The nanobody covers a mostly helical face of HPr, a phosphocarrier protein from Kurthia, along with an adjoining loop and a bit of strand. Every structure and binding effect here is a plausible computed guess, not a measurement.

Target: MVSKAYTITAKEGLHARPCSLIVTEAMKYTADLSLAYNESEKNLKSIMAIMALGVPHNATIEIRANGADEEAALEAINAIIYAEKLAQ

Starting nanobody: QVQLQESGGGSVQAGGSLRLSCVASGSISGIVLMDWYRQAPGKQRELVAGIWIFGITTYGDFVKGRFTISRDNAKNTVYLQMDSLKPEDTAVYYCAANKDSPDGSAYRYWGHGTQVTVSS

Computed backbone of the complex, before any changes:
Amino acid sequence: MVSKAYTITAKEGLHARPCSLIVTEAMKYTADLSLAYNESEKNLKSIMAIMALGVPHNATIEIRANGADEEAALEAINAIIYAEKLAQ
Amino acid sequence: QVQLQESGGGSVQAGGSLRLSCVASGSISGIVLMDWYRQAPGKQRELVAGIWIFGITTYGDFVKGRFTISRDNAKNTVYLQMDSLKPEDTAVYYCAANKDSPDGSAYRYWGHGTQVTVSS
Repeated sequence: MVSKAYTITAKEGLHARPCSLIVTEAMKYTADLSLAYNESEKNLKSIMAIMALGVPHNATIEIRANGADEEAALEAINAIIYAEKLAQ
Repeated sequence: QVQLQESGGGSVQAGGSLRLSCVASGSISGIVLMDWYRQAPGKQRELVAGIWIFGITTYGDFVKGRFTISRDNAKNTVYLQMDSLKPEDTAVYYCAANKDSPDGSAYRYWGHGTQVTVSS
């Protein structure tokens, strides 16, 4: 299992477009992928679950990956988070 | 529980156009995404385009505006309009769908694929 924490600096938080990009990438990997926020942990491959968290600006989240391709998966999600300027 | 049927594949000369269709049937409630992937011989499967229930679209970098994904919700059908086709676009094109369940699980279904061949 690997994980990384982020502070969401995007002013809109994790709204539908950044969520769709993250979920699209997550679906390429076999690892279990999750987003943890406020003691909730939701499947990163479910757009409805991630949207329901309502992750706002300045929130701290953790991306967790567990499986055979966990490091590649986390690296890919990390690249999207920074490319889309969701965190610093 | 979800069946996906692709159609519209075939052979075309470089610079030509094709329109792929994918119809979803079965237990289609909860489908949140329909997308197209392609796989050429000796290459890994790659995302071509996707369309979410929110109307948001995504495209693979190689598309560069040549393809357009669209959806007819009444028919549970997605379309891929492929213009300015190149020999490099030769591949089997697969329709896929993601279904979210109320318990937070996500399921992915694949079609059988349709061949697209682009001749120079």

Numbering runs sequentially along each chain, without an antibody scheme. Every change is made to the nanobody, and each variant is compared with the reference, the best design so far.

## Methionine at 54

Is binding impaired by F54M? Yes, it is predicted to be. Phe54, in CDR2, only grazes HPr's Ala16, Ile47 and Met48, yet with flexible methionine there the nanobody cannot be placed reliably. Such light contacts do not explain the loss.

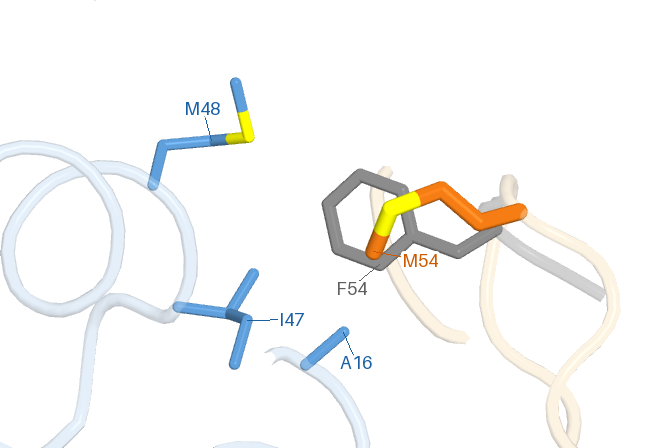
F54M is overlaid on the reference pose near HPr's Ala16, Ile47 and Met48, with the old side chain gray, the new orange and target residues blue. Dashes in these pictures mark polar contacts in a single prediction; a bond that most other predictions lack is treated as absent in the text.

## Leucine at 54

Could F54L weaken the interaction with HPr? Yes, it is expected to. Leucine keeps the site hydrophobic, but the pose again becomes uncertain. The flat ring may matter more than greasiness alone.

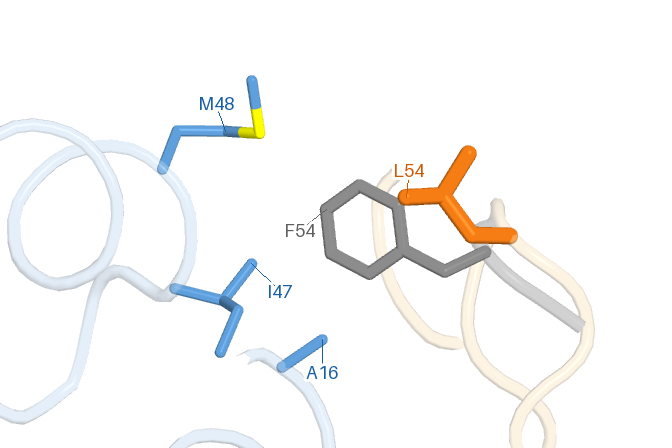
F54L is overlaid on the reference pose near HPr's Ala16, Ile47 and Met48.

## Serine at 56

If built, would the I56S variant beat the reference? Probably not; it is predicted to fall short. Ile56, in CDR2, rests against HPr's Ala16 and Arg17. Small, polar serine gives no dependable pose, perhaps because it cannot cover that surface.

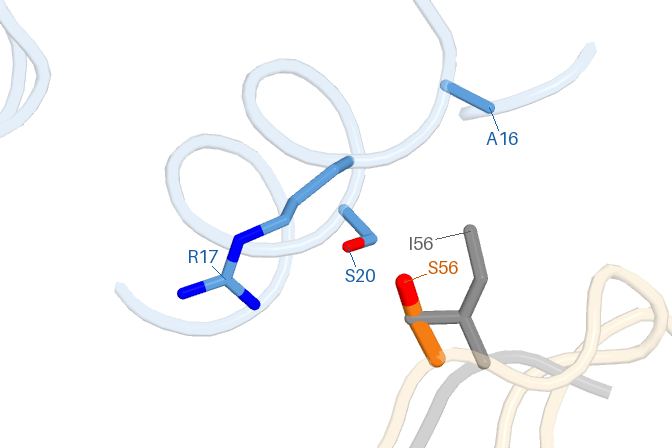
I56S is shown with HPr's Ala16, Arg17 and Ser20.

## Tryptophan at 100

What would you expect from testing D100W? Expect much weaker binding. Asp100, in CDR3, lies against HPr's Ser46 and Met48, hydrogen-bonding to Ser46 and the backbone of Ile47 and Met48. Tryptophan cannot accept such bonds, a likely reason no clear complex emerges.

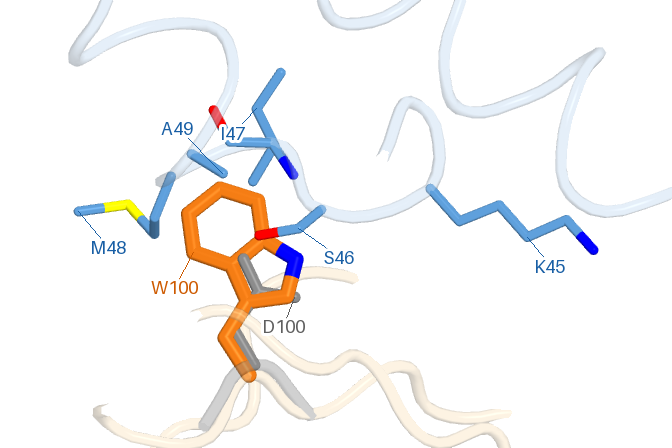
D100W is overlaid on the reference pose beside HPr's Lys45 through Ala49.

## Positions 54 and 57

How does F54I with T57E look for binding? Poor; predicted binding deteriorates. Phe54 makes only light contacts, and Thr57, also in CDR2, just brushes HPr's Arg17. Glutamate might pair with that arginine, but the pose is unreliable, and neither change can be singled out.

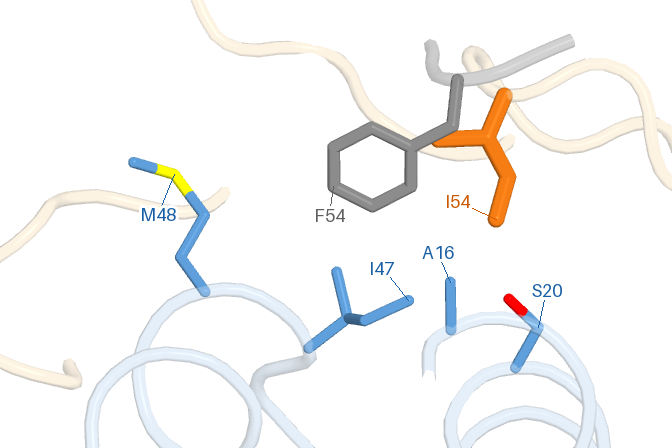
F54I is shown with HPr's Ala16, Ser20, Ile47 and Met48.

## Phenylalanine at 100

How would D100F change engagement with HPr? It weakens modelled engagement sharply. Like tryptophan, phenylalanine removes the carboxylate and leaves the placement unresolved. The site around HPr's Ser46 seems to need a hydrogen-bond acceptor.

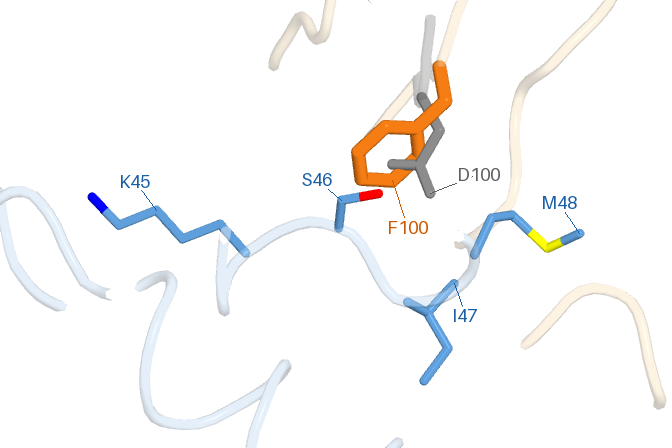
D100F is overlaid on the reference pose beside HPr's Lys45 through Met48.

## Tyrosine at 52, isoleucine at 58

Is binding impaired by W52Y with T58I? Not at all; it is predicted to be greatly enhanced. In CDR2, Trp52 touches HPr's Ser20, Val23 and Ile47. Tyrosine keeps the Ser20 and Ile47 contacts and adds hydrogen bonds to Thr24 and the Ser20 backbone.

Where Thr58 hardly reaches HPr's Leu21, the more hydrophobic isoleucine settles against Ser20, Leu21 and Thr24. The backbone of the nanobody's Thr57 also gains a hydrogen bond to HPr's Arg17. Both changes enter the reference, their separate shares unknown.

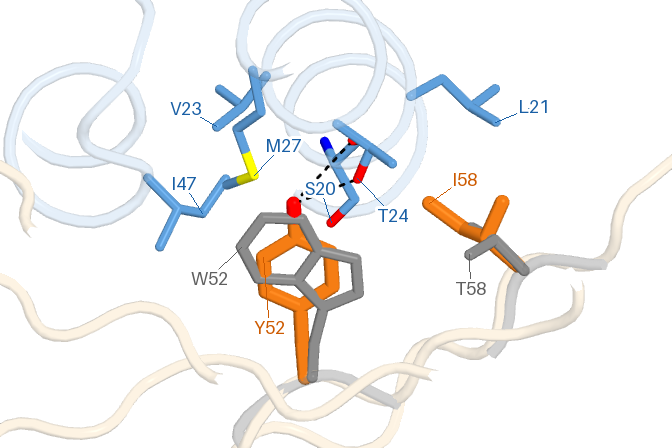
W52Y and T58I are shown with HPr's Ser20, Leu21, Val23, Thr24, Met27 and Ile47.

## Positions 52 and 98

Could Y52L with N98V weaken the interaction? Yes, severely, by prediction. Leucine lacks the ring and hydroxyl of Tyr52, while valine replaces CDR3's Asn98, which leans on HPr's Met27. No trustworthy pose remains, and either change could be responsible.

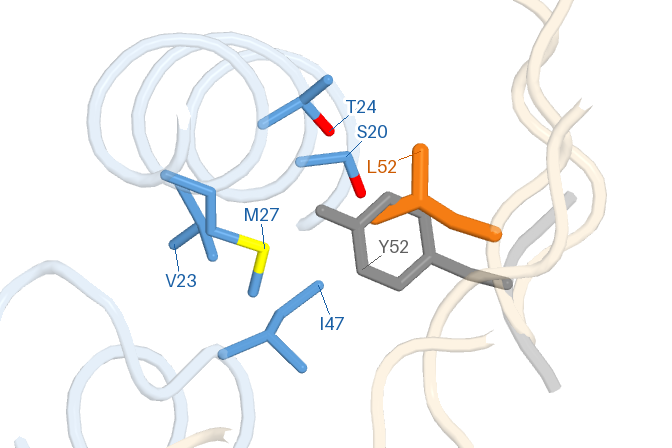
Y52L is shown with HPr's Ser20, Val23, Thr24, Met27 and Ile47.

## Glutamine at 98

If built, would the N98Q variant outdo the reference? Most likely, yes, going by the prediction. Glutamine keeps the contact with HPr's Met27 and, one carbon longer, reaches the Lys45 backbone for a hydrogen bond. That apparently outweighs the nanobody's Ala106 easing away from HPr's Ser46. N98Q joins the reference.

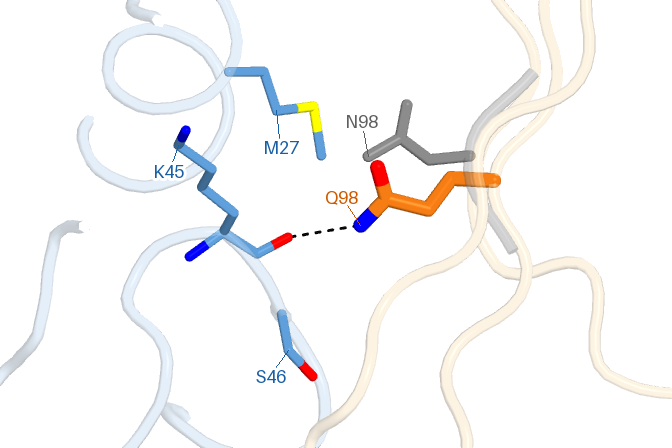
N98Q is shown with HPr's Met27, Lys45 and Ser46.

## Positions 54 and 106

What would you expect from F54L with A106V? Expect far weaker binding. Phe54 now nestles against HPr's Ala16, Ile47 and Met51, whereas leucine only skims Ala16. In CDR3, valine presses on HPr's Ser46, which alanine merely brushes. Losing the ring is the likelier cause, since F54L also fares badly alone.

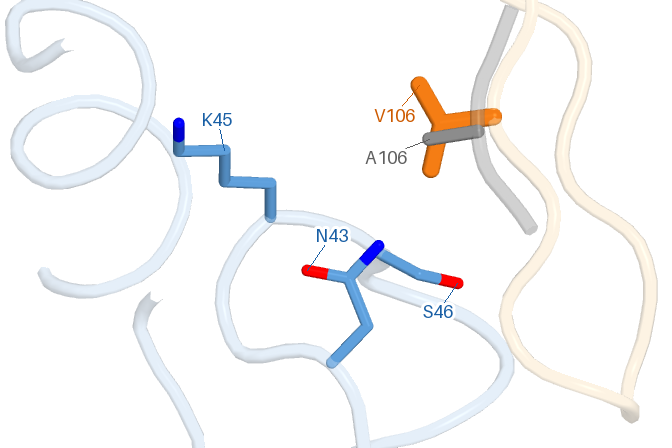
A106V is shown with HPr's Asn43, Lys45 and Ser46.

## Tryptophan at 56

How does I56W look for binding? Very poor; computed binding drops steeply. Tryptophan keeps isoleucine's contact with HPr's Ala16 but loses Arg17, as does the backbone of the nanobody's Thr57. With serine also unfavorable, this site seems to suit a medium-sized hydrophobic residue.

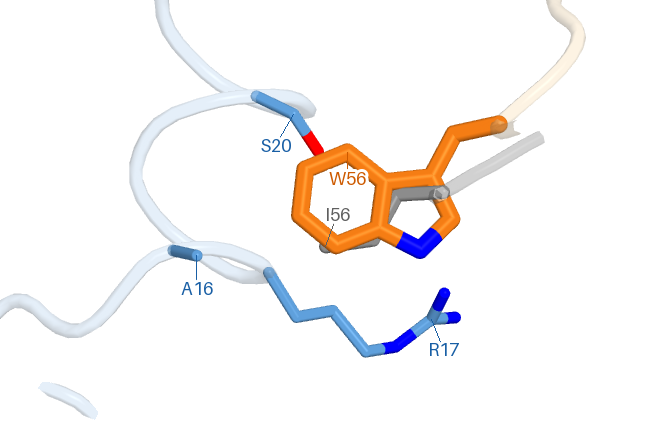
I56W is shown with HPr's Ala16, Arg17 and Ser20.

## Positions 33 and 105

How would L33A with S105Y change engagement? It weakens predicted engagement greatly. Leu33, in CDR1, sits against HPr's Met27, while Ser105, in CDR3, lightly touches Asn43 and Ser46. The pose becomes uncertain. Alanine may leave a gap, or tyrosine may crowd the interface.

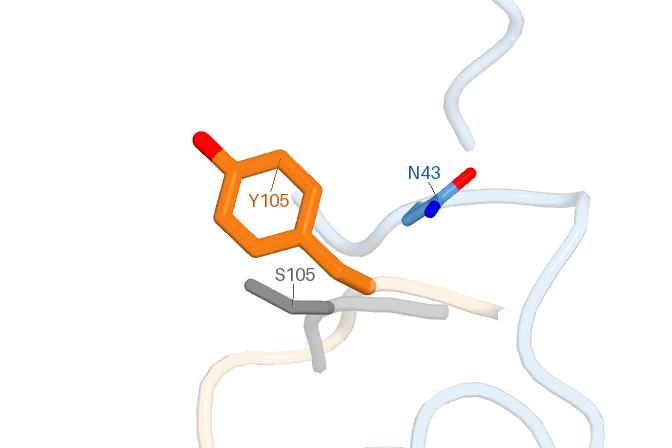
S105Y is shown with HPr's Asn43.

## Leucine at 52, methionine at 58

Is binding impaired by Y52L with I58M? Yes, heavily, in the model. Tyr52 touches HPr's Ser20 and Ile47 and bonds to Thr24, while Ile58 covers Ser20 and Leu21. Their replacements yield no convincing pose. Both Y52L variants fare badly, but neither isolates that change.

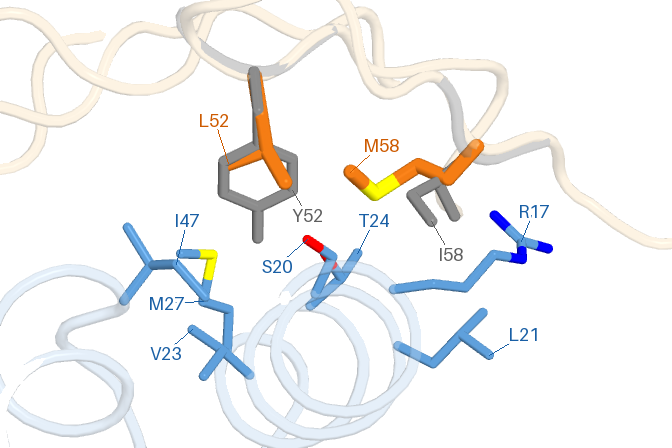
I58M and Y52L are overlaid on the reference pose near HPr's Arg17, Ser20, Leu21, Thr24 and Ile47.

## Asparagine at 58

Could I58N weaken the interaction? Yes, it is expected to, by a wide margin. Asparagine touches and hydrogen-bonds to HPr's Thr24 but gives up Ser20 and Leu21. Hydrophobic cover there appears worth more than the added bond.

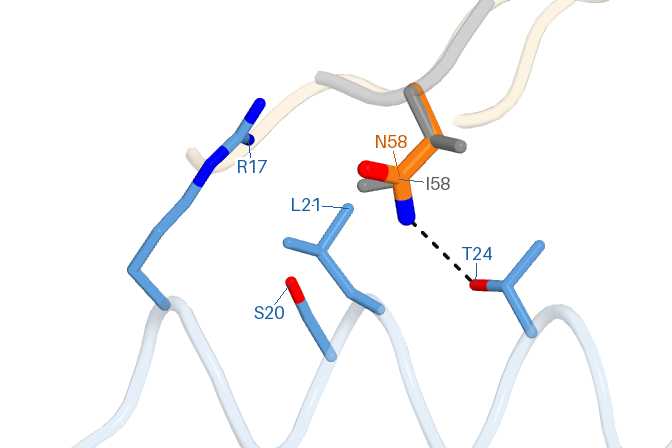
I58N is shown with HPr's Arg17, Ser20, Leu21 and Thr24.

## Tryptophan at 52

If built, would the Y52W variant beat the reference? Probably not; it is predicted to fall far short. Tryptophan retains the Ser20 and Ile47 contacts and the Thr24 bond on HPr, and spreads across Val23, Thr24 and Met27. This reversal shows that tyrosine is favored here, though the contacts do not reveal why.

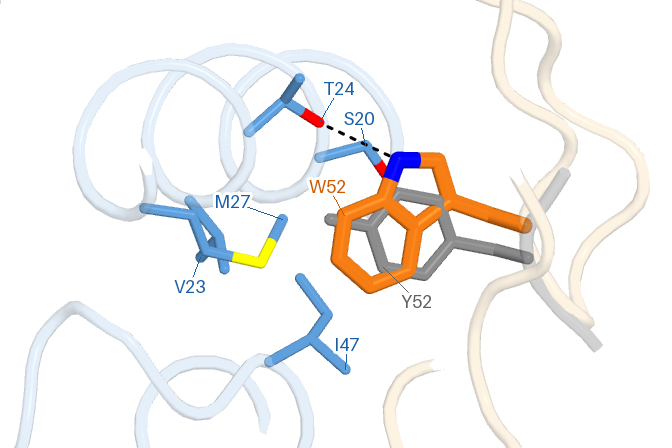
Y52W is shown with HPr's Ser20, Val23, Thr24, Met27 and Ile47.

## Positions 33 and 100

What would you expect from L33F with D100E? Expect stronger binding, probably. The pose shifts, and position 33 trades HPr's Met27 for Ser20 and Ile47. The longer Glu100 preserves all of aspartate's contacts, consistent with a need for the carboxylate.

Framework Tyr37 now meets HPr's Thr24, and framework Leu47 meets Arg17 and Leu21. The nanobody's Val32 leaves HPr's Ile47, and Tyr52 lets go of Ser20 and Thr24. Both changes are kept, and neither can take sole credit.

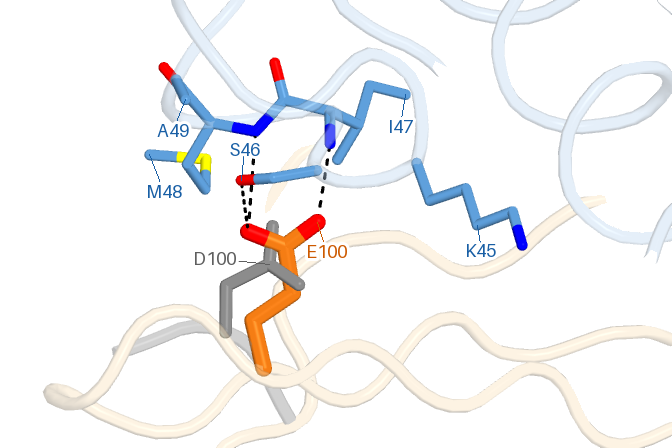
D100E is shown with HPr's Lys45 through Ala49.

## What HPr wants from a binder

The best design carries L33F, W52Y, T58I, N98Q and D100E. It is predicted to bind far better than the start, with a confidently modelled interface.

Final nanobody: QVQLQESGGGSVQAGGSLRLSCVASGSISGIVFMDWYRQAPGKQRELVAGIYIFGITIYGDFVKGRFTISRDNAKNTVYLQMDSLKPEDTAVYYCAAQKESPDGSAYRYWGHGTQVTVSS

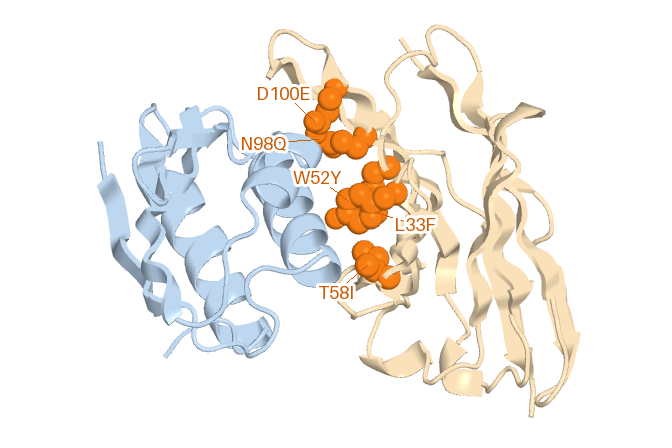
The final complex shows HPr in pale blue, the nanobody in pale orange and the changed side chains as orange spheres.

The predictions favor a carboxylate at nanobody position 100, bonding to HPr's Ser46 and the backbone of Ile47 and Met48. Nearby, they favor glutamine at 98, long enough to reach HPr's Lys45 backbone.

They also favor aromatic rings over HPr's hydrophobic patch. In the final pose, Phe33 covers Ser20 and Ile47, Phe54 covers Met48, and Tyr52 lies against Ala16, Ile47 and Met51 while bonding to the Ala16 backbone. Isoleucine is preferred at 56 and 58, with Ile58 ending up against HPr's Ala16 and Arg17. Untested supporting contacts include a salt bridge from framework Asp61 to HPr's Arg17 and a hydrogen bond from CDR3's Arg108 to HPr's Thr24.

The predictions argue against aromatics at 100, aliphatic replacements at 54, serine or tryptophan at 56, asparagine at 58 and tryptophan at 52, even where a change adds contacts.